# Antibody substitutions against a DUF4160 domain-containing protein

The surface covered by the antibody spanned two loops, a neighboring strand and a helical face of the target, a DUF4160 domain-containing protein from Pseudomonadota. The binder was an Fv of heavy (HC) and light (LC) variable domains.

Target sequence: MPTLLRIGAFRFYFYSHEPNGPPHVHVDRGAATMKVWLGSLEVASSRGFRAHEISGIVAMVEEHRGAFVGAWHGYFG

Starting design: VH: EVQLVESGGGLVQPGGSLRLSCAASGFTFSDYSMHWVRQAPGKGLEWVAGIGLISGRTYYADSVKGRFTISADTSKNTAYLQMNSLRAEDTAVYYCARGNFGLYDGIDYWGQGTLVTVSS VL: DIQMTQSPSSLSASVGDRVTITCRASQFSPFSFVAWYQQKPGKAPKLLIYGNNKLYSGVPSRFSGSGSGTDFTLTISSLQPEDFATYYCQQSLSGIWTFGQGTKVEIK

Here is the predicted structure of the unmutated complex.
Amino acid sequence: MPTLLRIGAFRFYFYSHEPNGPPHVHVDRGAATMKVWLGSLEVASSRGFRAHEISGIVAMVEEHRGAFVGAWHGYFG
Amino acid sequence: EVQLVESGGGLVQPGGSLRLSCAASGFTFSDYSMHWVRQAPGKGLEWVAGIGLISGRTYYADSVKGRFTISADTSKNTAYLQMNSLRAEDTAVYYCARGNFGLYDGIDYWGQGTLVTVSS
Amino acid sequence: DIQMTQSPSSLSASVGDRVTITCRASQFSPFSFVAWYQQKPGKAPKLLIYGNNKLYSGVPSRFSGSGSGTDFTLTISSLQPEDFATYYCQQSLSGIWTFGQGTKVEIK
Repeated sequence: MPTLLRIGAFRFYFYSHEPNGPPHVHVDRGAATMKVWLGSLEVASSRGFRAHEISGIVAMVEEHRGAFVGAWHGYFG
Repeated sequence: EVQLVESGGGLVQPGGSLRLSCAASGFTFSDYSMHWVRQAPGKGLEWVAGIGLISGRTYYADSVKGRFTISADTSKNTAYLQMNSLRAEDTAVYYCARGNFGLYDGIDYWGQGTLVTVSS
Repeated sequence: DIQMTQSPSSLSASVGDRVTITCRASQFSPFSFVAWYQQKPGKAPKLLIYGNNKLYSGVPSRFSGSGSGTDFTLTISSLQPEDFATYYCQQSLSGIWTFGQGTKVEIK
């Protein structure tokens, strides 16, 4: 699964076997994990993050959204 | 069976307030977004407001910003629209709508609609 | 916000005709996708097409979506009497949703 970006303890990636459905990114920090839709910037799922942390992670995804969507389409076509 | 049931519509004077409710059932509420879409008599669809149920983020059309507030109570599987400072142009049928992220933000289920009439 | 402009605003066609409705976005976004809805008088809308070109479950195959960039099309390959309705396009970007103004299809 390609890692798209690392910011501190955060890792941003997508699974190579998830070509169907809308573009998205996974975010890990240790055991905590989140999935974010790149179009809506809405959270698909979150485990182990507190509410205020979710807002910060979505802001990081928004900042890098162009690069993440570009990588998505470059990998899956 | 997925169901969305709106309630709380009625007649209200300009400058008044009204609160709409959308009771949801038959699905995992937090997996979706909830939206209000209105339709004035003889007119087209107009998106009003939306809420992401995991993030808690809210979104508004410019025409209602500062006057309307969308919220949700996930323990009751219910979304709300608080409408303040109502105007005649807010007269419409208000639909509750389920946004489906997996369908590229398509609306796969709609409620029956509730009529709001703003008139002296 | 992206504005969606539909054309035509109305049309009349015969049963069996190919009908084409277009929707133009005011700007391109690689993050946005178009959905199409059918609405009959007195009823809530129904989803037809999502993700620009994907047919929603249970929708007849005579409906199709196409387009990319800023120009999107709903096509009814062989119009049926039950297709009398108003059709709307919709897109979303960063949580903000926009509908086109609608296209009324009347059967001759």

All structures and binding changes described here were computed predictions, and none was measured. Numbering runs sequentially along each chain, without an antibody numbering scheme. Binder residues carry HC or LC, and unprefixed residues belong to the target. Each design was made from, and compared with, the best one so far, called the working design.

## HC p.Gly52Tyr and LC p.Phe31Trp

The variant with HC p.Gly52Tyr and LC p.Phe31Trp was predicted to bind far worse. HC Gly52, in CDR-H2, had grazed Glu42, while LC Phe31, in CDR-L1, had rested on helical Arg65, Gly66 and Val69. No reliable pose emerged. Tyrosine may have crowded the space that glycine left beside Glu42, although either substitution could have been responsible.

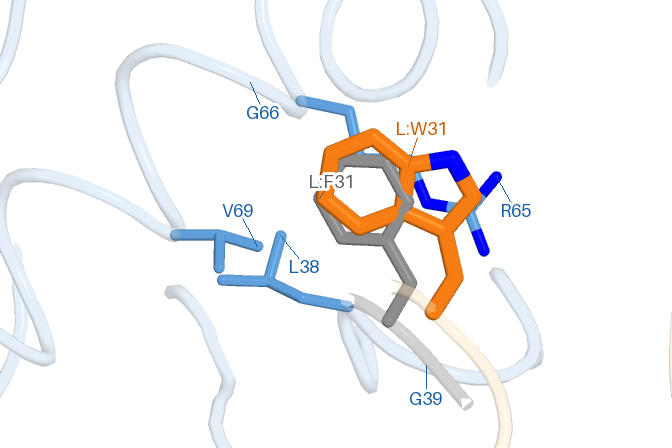
LC p.Phe31Trp near Arg65, Gly66 and Val69, with the old side chain gray, the new one orange and target residues blue. Dashes in these pictures mark polar contacts in a single prediction; the text follows the consensus of the predictions, so the two can differ.

## HC p.Ser55Gly and HC p.Asp105Gly

In the modelled complex, HC p.Ser55Gly with HC p.Asp105Gly bound far less favorably than the working design. HC Ser55, in CDR-H2, had hydrogen-bonded to Glu42, and HC Asp105, in CDR-H3, had brushed Ser40. The variant could not be placed confidently. Glycine removed the bonding hydroxyl and may also have loosened both loops.

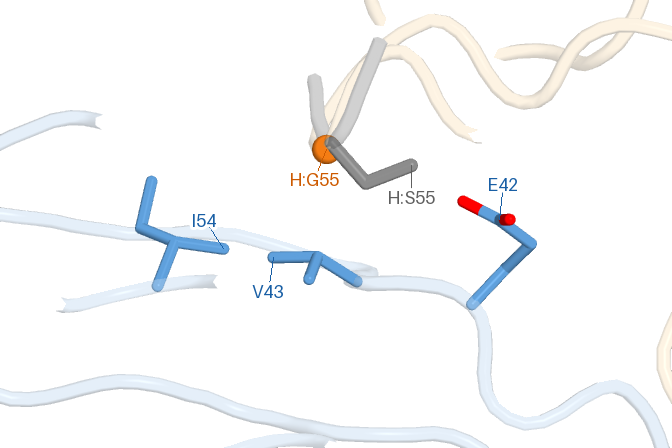
HC p.Ser55Gly near Glu42 and Val43, with the variant laid onto the earlier pose.

## LC p.Phe31Asp and LC p.Ser94Tyr

Swapping in LC p.Phe31Asp and LC p.Ser94Tyr left a weaker predicted binder. LC Ser94, in CDR-L3, had made a backbone-to-backbone hydrogen bond with Gly39 and another hydrogen bond to Arg65. The new pose was uncertain. Aspartate was plausibly a poor replacement for a ring lying on Val69, and tyrosine may have been too large for the serine's site.

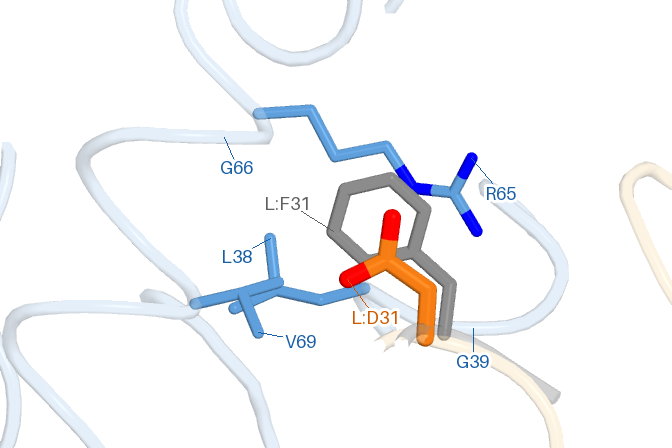
LC p.Phe31Asp near Arg65, Gly66 and Val69.

## LC p.Ser29Ile

With LC p.Ser29Ile in place, the binder was predicted to underperform the working design. LC Ser29, in CDR-L1, had made no lasting target contact, yet the variant lacked a dependable pose. The contacts did not explain this, though a branched side chain might have altered the loop's shape.

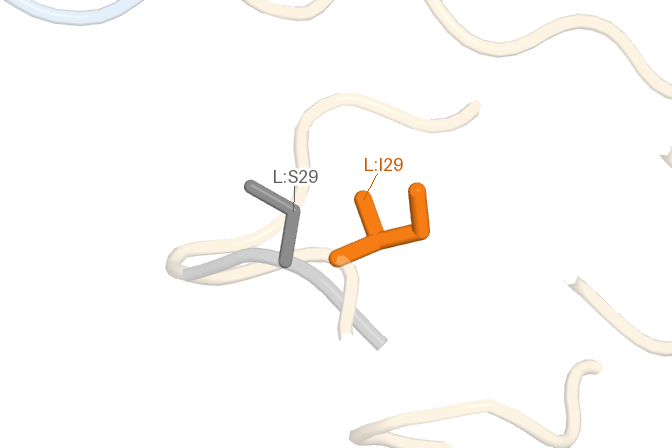
LC p.Ser29Ile, with no target residue close enough to draw.

## HC p.Ser30Arg

HC p.Ser30Arg gave predicted binding on par with the working design and was not retained. Neither serine nor arginine at this CDR-H1 position touched the target consistently, so the added charge apparently found no partner.

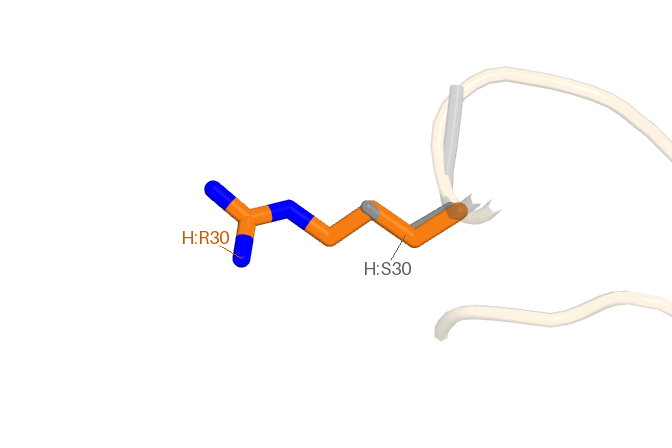
HC p.Ser30Arg, with no target residue within drawing range.

## HC p.Ser55His and LC p.Phe31Gln

The variant carrying HC p.Ser55His and LC p.Phe31Gln was expected to bind far worse. It had no trustworthy pose. Histidine can donate a hydrogen bond, but its ring may not have fitted where serine met Glu42. Glutamine also put a polar amide where a hydrophobic ring had covered the helix, and the two effects could not be separated.

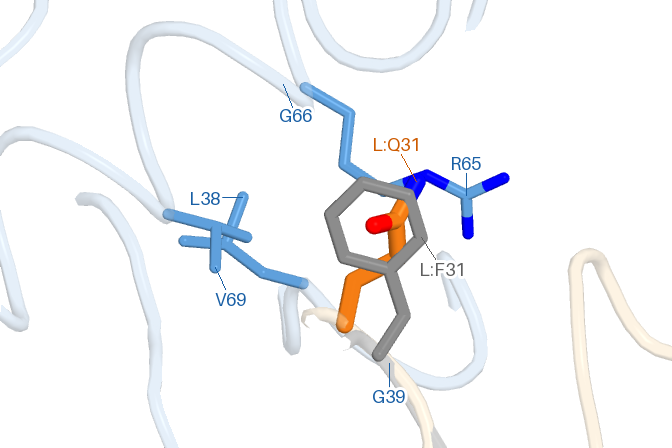
LC p.Phe31Gln beside Arg65, Gly66 and Val69.

## LC p.Phe31Trp and LC p.Phe33Tyr

In the computed complex, LC p.Phe31Trp with LC p.Phe33Tyr bound more favorably and became the working design. LC Trp31 kept the contacts with Arg65, Gly66 and Val69, perhaps covering them more fully. Further along CDR-L1, LC Phe33 had packed against Pro23, whereas tyrosine only skimmed Pro23 and His73. Neither substitution could be credited alone, but tryptophan's tolerance here cast suspicion on HC p.Gly52Tyr in the first design.

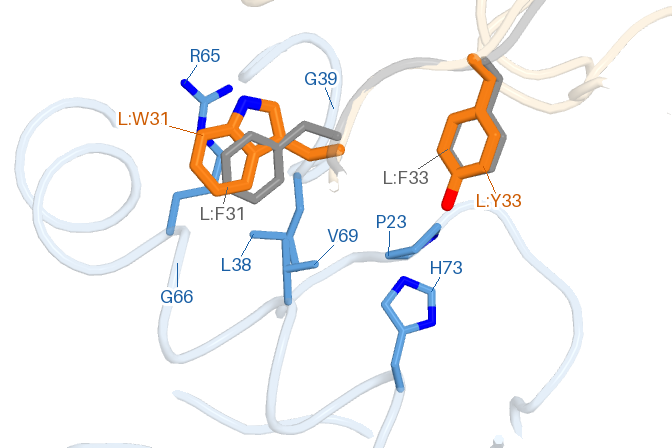
LC p.Phe31Trp and LC p.Phe33Tyr near Pro23, Arg65, Val69 and His73.

## HC p.Tyr59Phe and LC p.Pro30Ile

Introducing HC p.Tyr59Phe and LC p.Pro30Ile weakened predicted binding. HC Tyr59, in CDR-H2, had both packed against Glu42 and hydrogen-bonded to it, while phenylalanine, lacking the hydroxyl, made only glancing contact. LC Ile30, in CDR-L1, pressed on Val69, which proline had merely grazed, but the backbone bond between LC Ser94 and Gly39 disappeared. The added packing seemingly did not repay two lost hydrogen bonds.

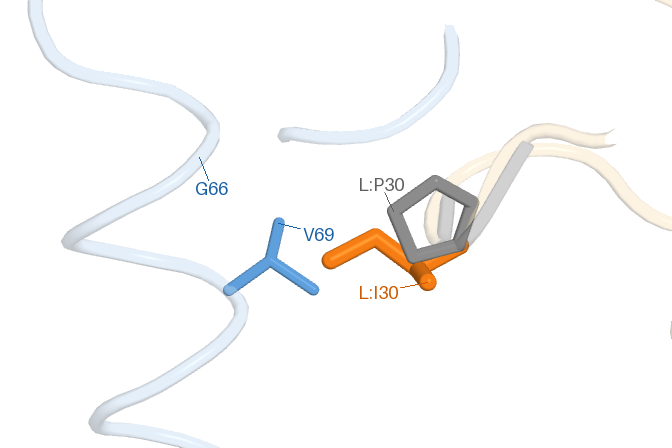
LC p.Pro30Ile near Gly66 and Val69.

## HC p.Gly52Ala and HC p.Ser55Ala

With HC p.Gly52Ala and HC p.Ser55Ala, predicted binding fell far below that of the working design. Both original residues had faced Glu42, and the variant found no convincing pose. These small changes removed a hydrogen-bonding hydroxyl and added a methyl group nearby, suggesting that this site was exacting about chemistry, space or both.

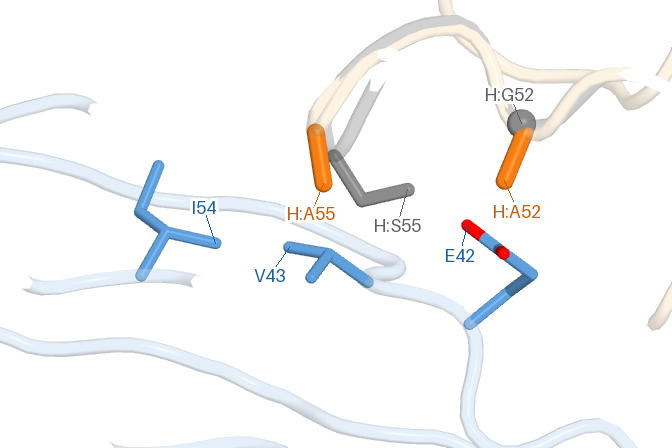
HC p.Ser55Ala and HC p.Gly52Ala near Glu42 and Val43, with the variant laid onto the earlier pose.

## HC p.Ile107Leu and LC p.Trp31Phe

HC p.Ile107Leu with LC p.Trp31Phe made a poorer predicted binder. HC position 107, in CDR-H3, had no regular target contact with either side chain, and LC Phe31 met the same helical residues as tryptophan. However, the backbone bond from LC Ser94 to Gly39 was again lost. The smaller ring or a reshaped CDR-H3 may have shifted the binder's seating.

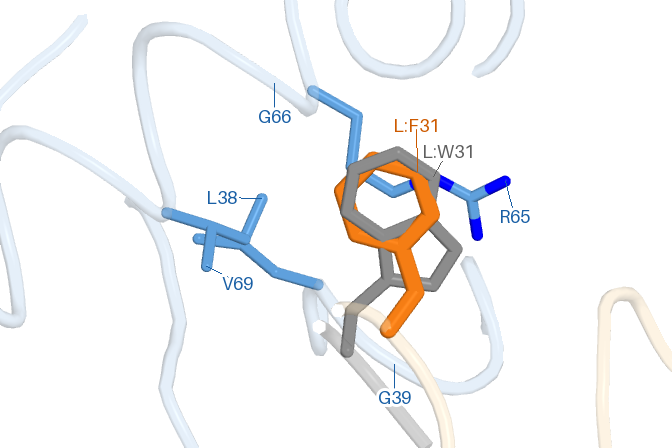
LC p.Trp31Phe near Gly39, Arg65 and Val69.

## HC p.Phe101Trp and LC p.Tyr33Thr

The HC p.Phe101Trp and LC p.Tyr33Thr variant was predicted to bind worse. In CDR-H3, HC Trp101 kept phenylalanine's packing on Trp37 and Glu42 and reached Ser40 as well. LC Thr33 lost tyrosine's light contacts with Pro23 and His73, and LC Ser94 lost its bonds to both Gly39 and Arg65. Those losses probably outweighed the larger ring's extra reach.

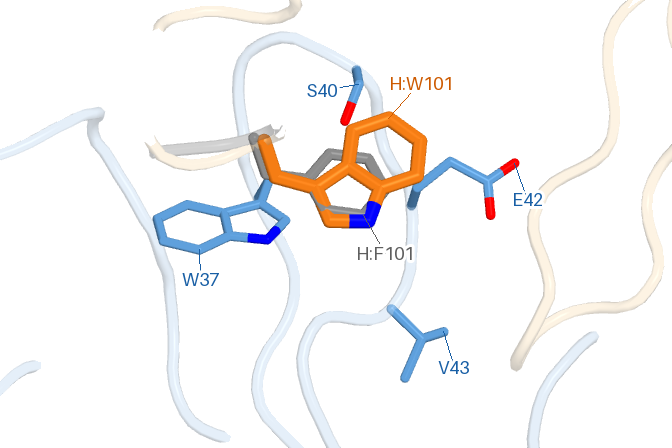
HC p.Phe101Trp near Trp37, Ser40 and Glu42.

## HC p.Phe101Gln and HC p.Tyr104Ser

As modelled, HC p.Phe101Gln with HC p.Tyr104Ser bound far less favorably than the working design. These CDR-H3 rings had covered Trp37 and Glu42, and Gly21 and Pro22, respectively. No pose could be trusted without them. Aromatic faces suit tryptophan and proline, and the polar replacements probably offered too little packing surface.

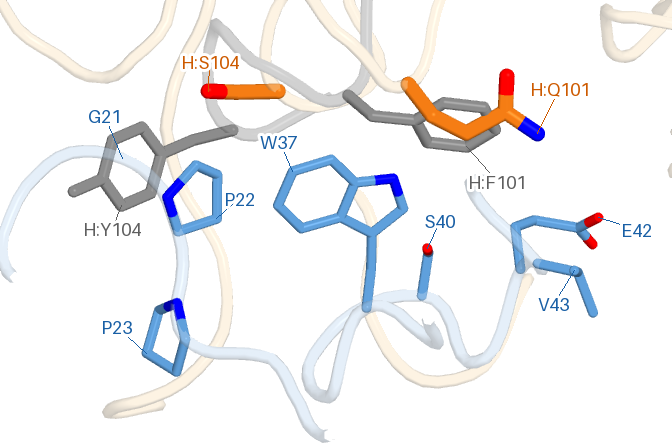
HC p.Phe101Gln and HC p.Tyr104Ser near Gly21, Pro22, Trp37 and Glu42.

## HC p.Gly102Trp and LC p.Trp31Val

Swapping in HC p.Gly102Trp and LC p.Trp31Val produced a stronger predicted binder, which became the working design. HC Gly102, in CDR-H3, had only brushed Pro22, whereas tryptophan lay against Trp37. LC Val31 gave up Arg65 and Gly66, kept Val69 and gained Pro23, Leu38 and Gly39. The unchanged LC Pro30 now packed on Val69 and hydrogen-bonded through its backbone to His73. Compact valine may have let CDR-L1 settle closer, although either substitution could have driven the gain.

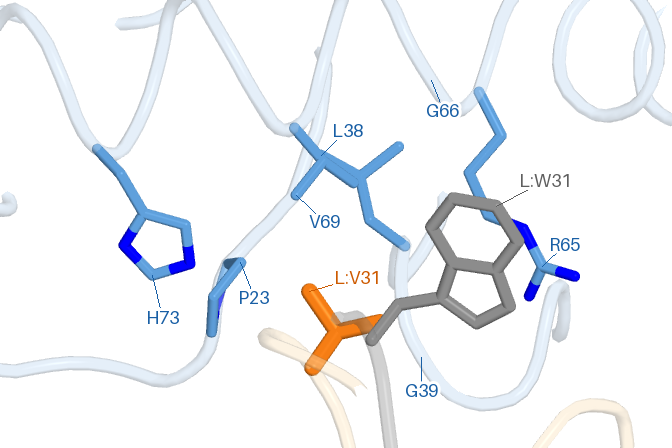
LC p.Trp31Val among Pro23, Leu38, Gly39 and Val69.

## HC p.Trp102Lys

With HC p.Trp102Lys in place, the binder was predicted to outbind the working design and replaced it. Lysine packed on Trp37 just as tryptophan had, so the contacts alone did not account for this isolated gain. A flexible chain may have fitted the indole better, possibly adding a cation–π interaction.

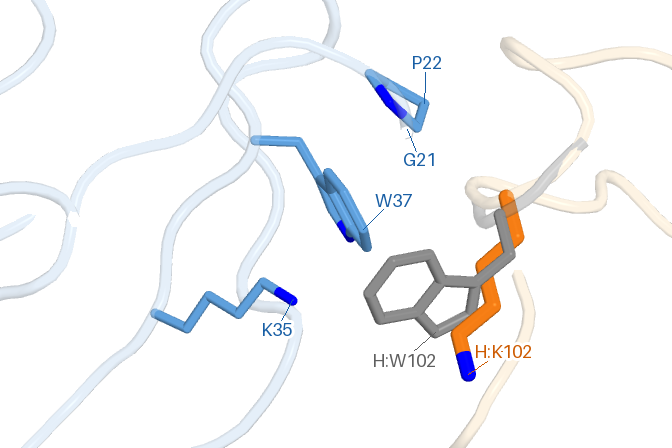
HC p.Trp102Lys near Gly21, Pro22, Lys35 and Trp37.

## HC p.Asp105Gln and LC p.Ser94Gly

HC p.Asp105Gln with LC p.Ser94Gly gave a far poorer predicted binder. The antibody adopted a different pose. HC position 105 moved from the edge of Ser40 onto Gly66, and LC position 94 exchanged its bonds to Gly39 and Arg65 for faint contacts with Glu63 and His64. The serine may have helped fix the original orientation, though the loss of aspartate could also have mattered.

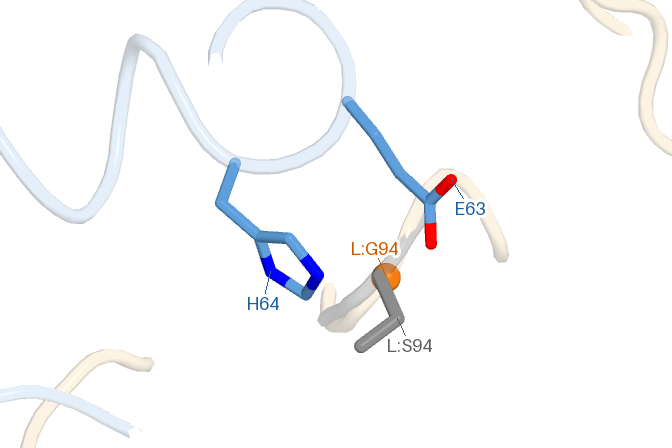
LC p.Ser94Gly near Glu63 and His64, with the old binder laid onto the new pose.

## HC p.Tyr59Phe and LC p.Pro30Leu

The variant with HC p.Tyr59Phe and LC p.Pro30Leu was expected to bind worse. LC Leu30 kept proline's packing on Val69 and its backbone bond to His73, and added packing on His73. HC Phe59 again lost the hydrogen bond and most of the contact with Glu42. The repetition implicated the missing hydroxyl, although both designs had also removed LC Pro30.

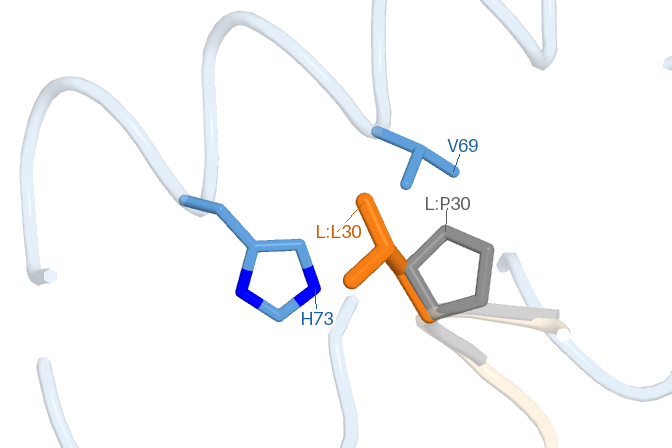
LC p.Pro30Leu near Val69 and His73.

## HC p.Ser55Tyr and HC p.Asp105Ser

In the prediction, HC p.Ser55Tyr with HC p.Asp105Ser bound far less favorably than the working design. The original residues had bonded to Glu42 and grazed Ser40, respectively, and the variant had no reliable pose. Tyrosine retained a hydroxyl but probably held it too far out to replace serine's. The contribution of HC Ser105 remained unresolved.

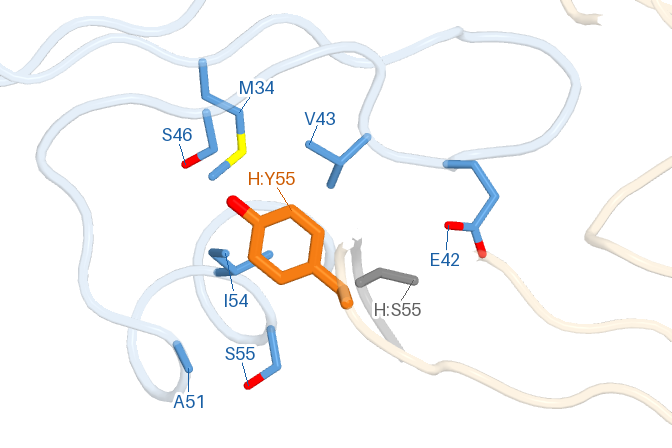
HC p.Ser55Tyr near the target's Glu42, Val43 and Ile54, with the variant laid onto the earlier pose.

## The best design and the target's preferences

The best design carried HC p.Gly102Lys, LC p.Phe31Val and LC p.Phe33Tyr relative to the start. It was predicted to bind far better than the starting design, with moderate confidence in its interface.

Final design: VH: EVQLVESGGGLVQPGGSLRLSCAASGFTFSDYSMHWVRQAPGKGLEWVAGIGLISGRTYYADSVKGRFTISADTSKNTAYLQMNSLRAEDTAVYYCARGNFKLYDGIDYWGQGTLVTVSS VL: DIQMTQSPSSLSASVGDRVTITCRASQFSPVSYVAWYQQKPGKAPKLLIYGNNKLYSGVPSRFSGSGSGTDFTLTISSLQPEDFATYYCQQSLSGIWTFGQGTKVEIK

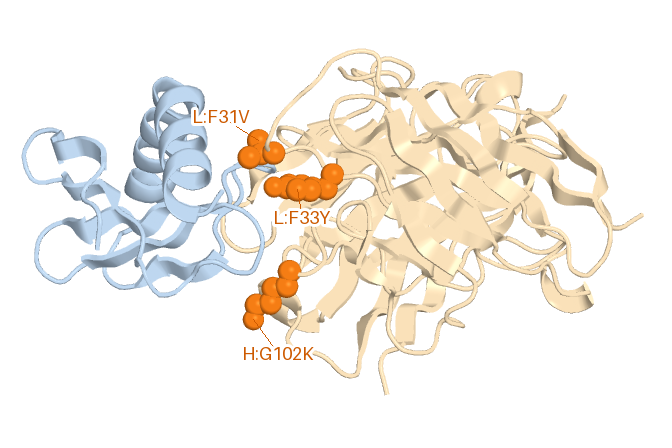
The final complex, with the target pale blue, the binder pale orange and side chains differing from the start as orange spheres.

The predictions favored hydroxyls from HC Ser55 and HC Tyr59 directed at Glu42, with glycine at HC position 52 and HC Ile54 packed on Val43. Around Trp37 they favored HC Phe101 and the long, cationic HC Lys102, while aromatic HC Tyr104 covered Gly21 and Pro22.

On the light chain, they favored a hydrophobic residue at position 31, with valine in the best design bridging Pro23, Leu38, Gly39 and Val69. LC Pro30 met Val69 and His73, LC Tyr33 rested on Pro23, and LC Ser94 tied Gly39 and Arg65 to the binder.

The predictions argued against polar residues at LC position 31, losing the CDR-H3 rings, or gaining packing at the cost of hydrogen bonds to Glu42 and Gly39. Every design that replaced HC Gly52, HC Ser55 or HC Asp105 fared far worse, although each of those substitutions came with a partner. LC p.Ser29Ile, tested alone, showed that even a position without steady contact could lower predicted binding.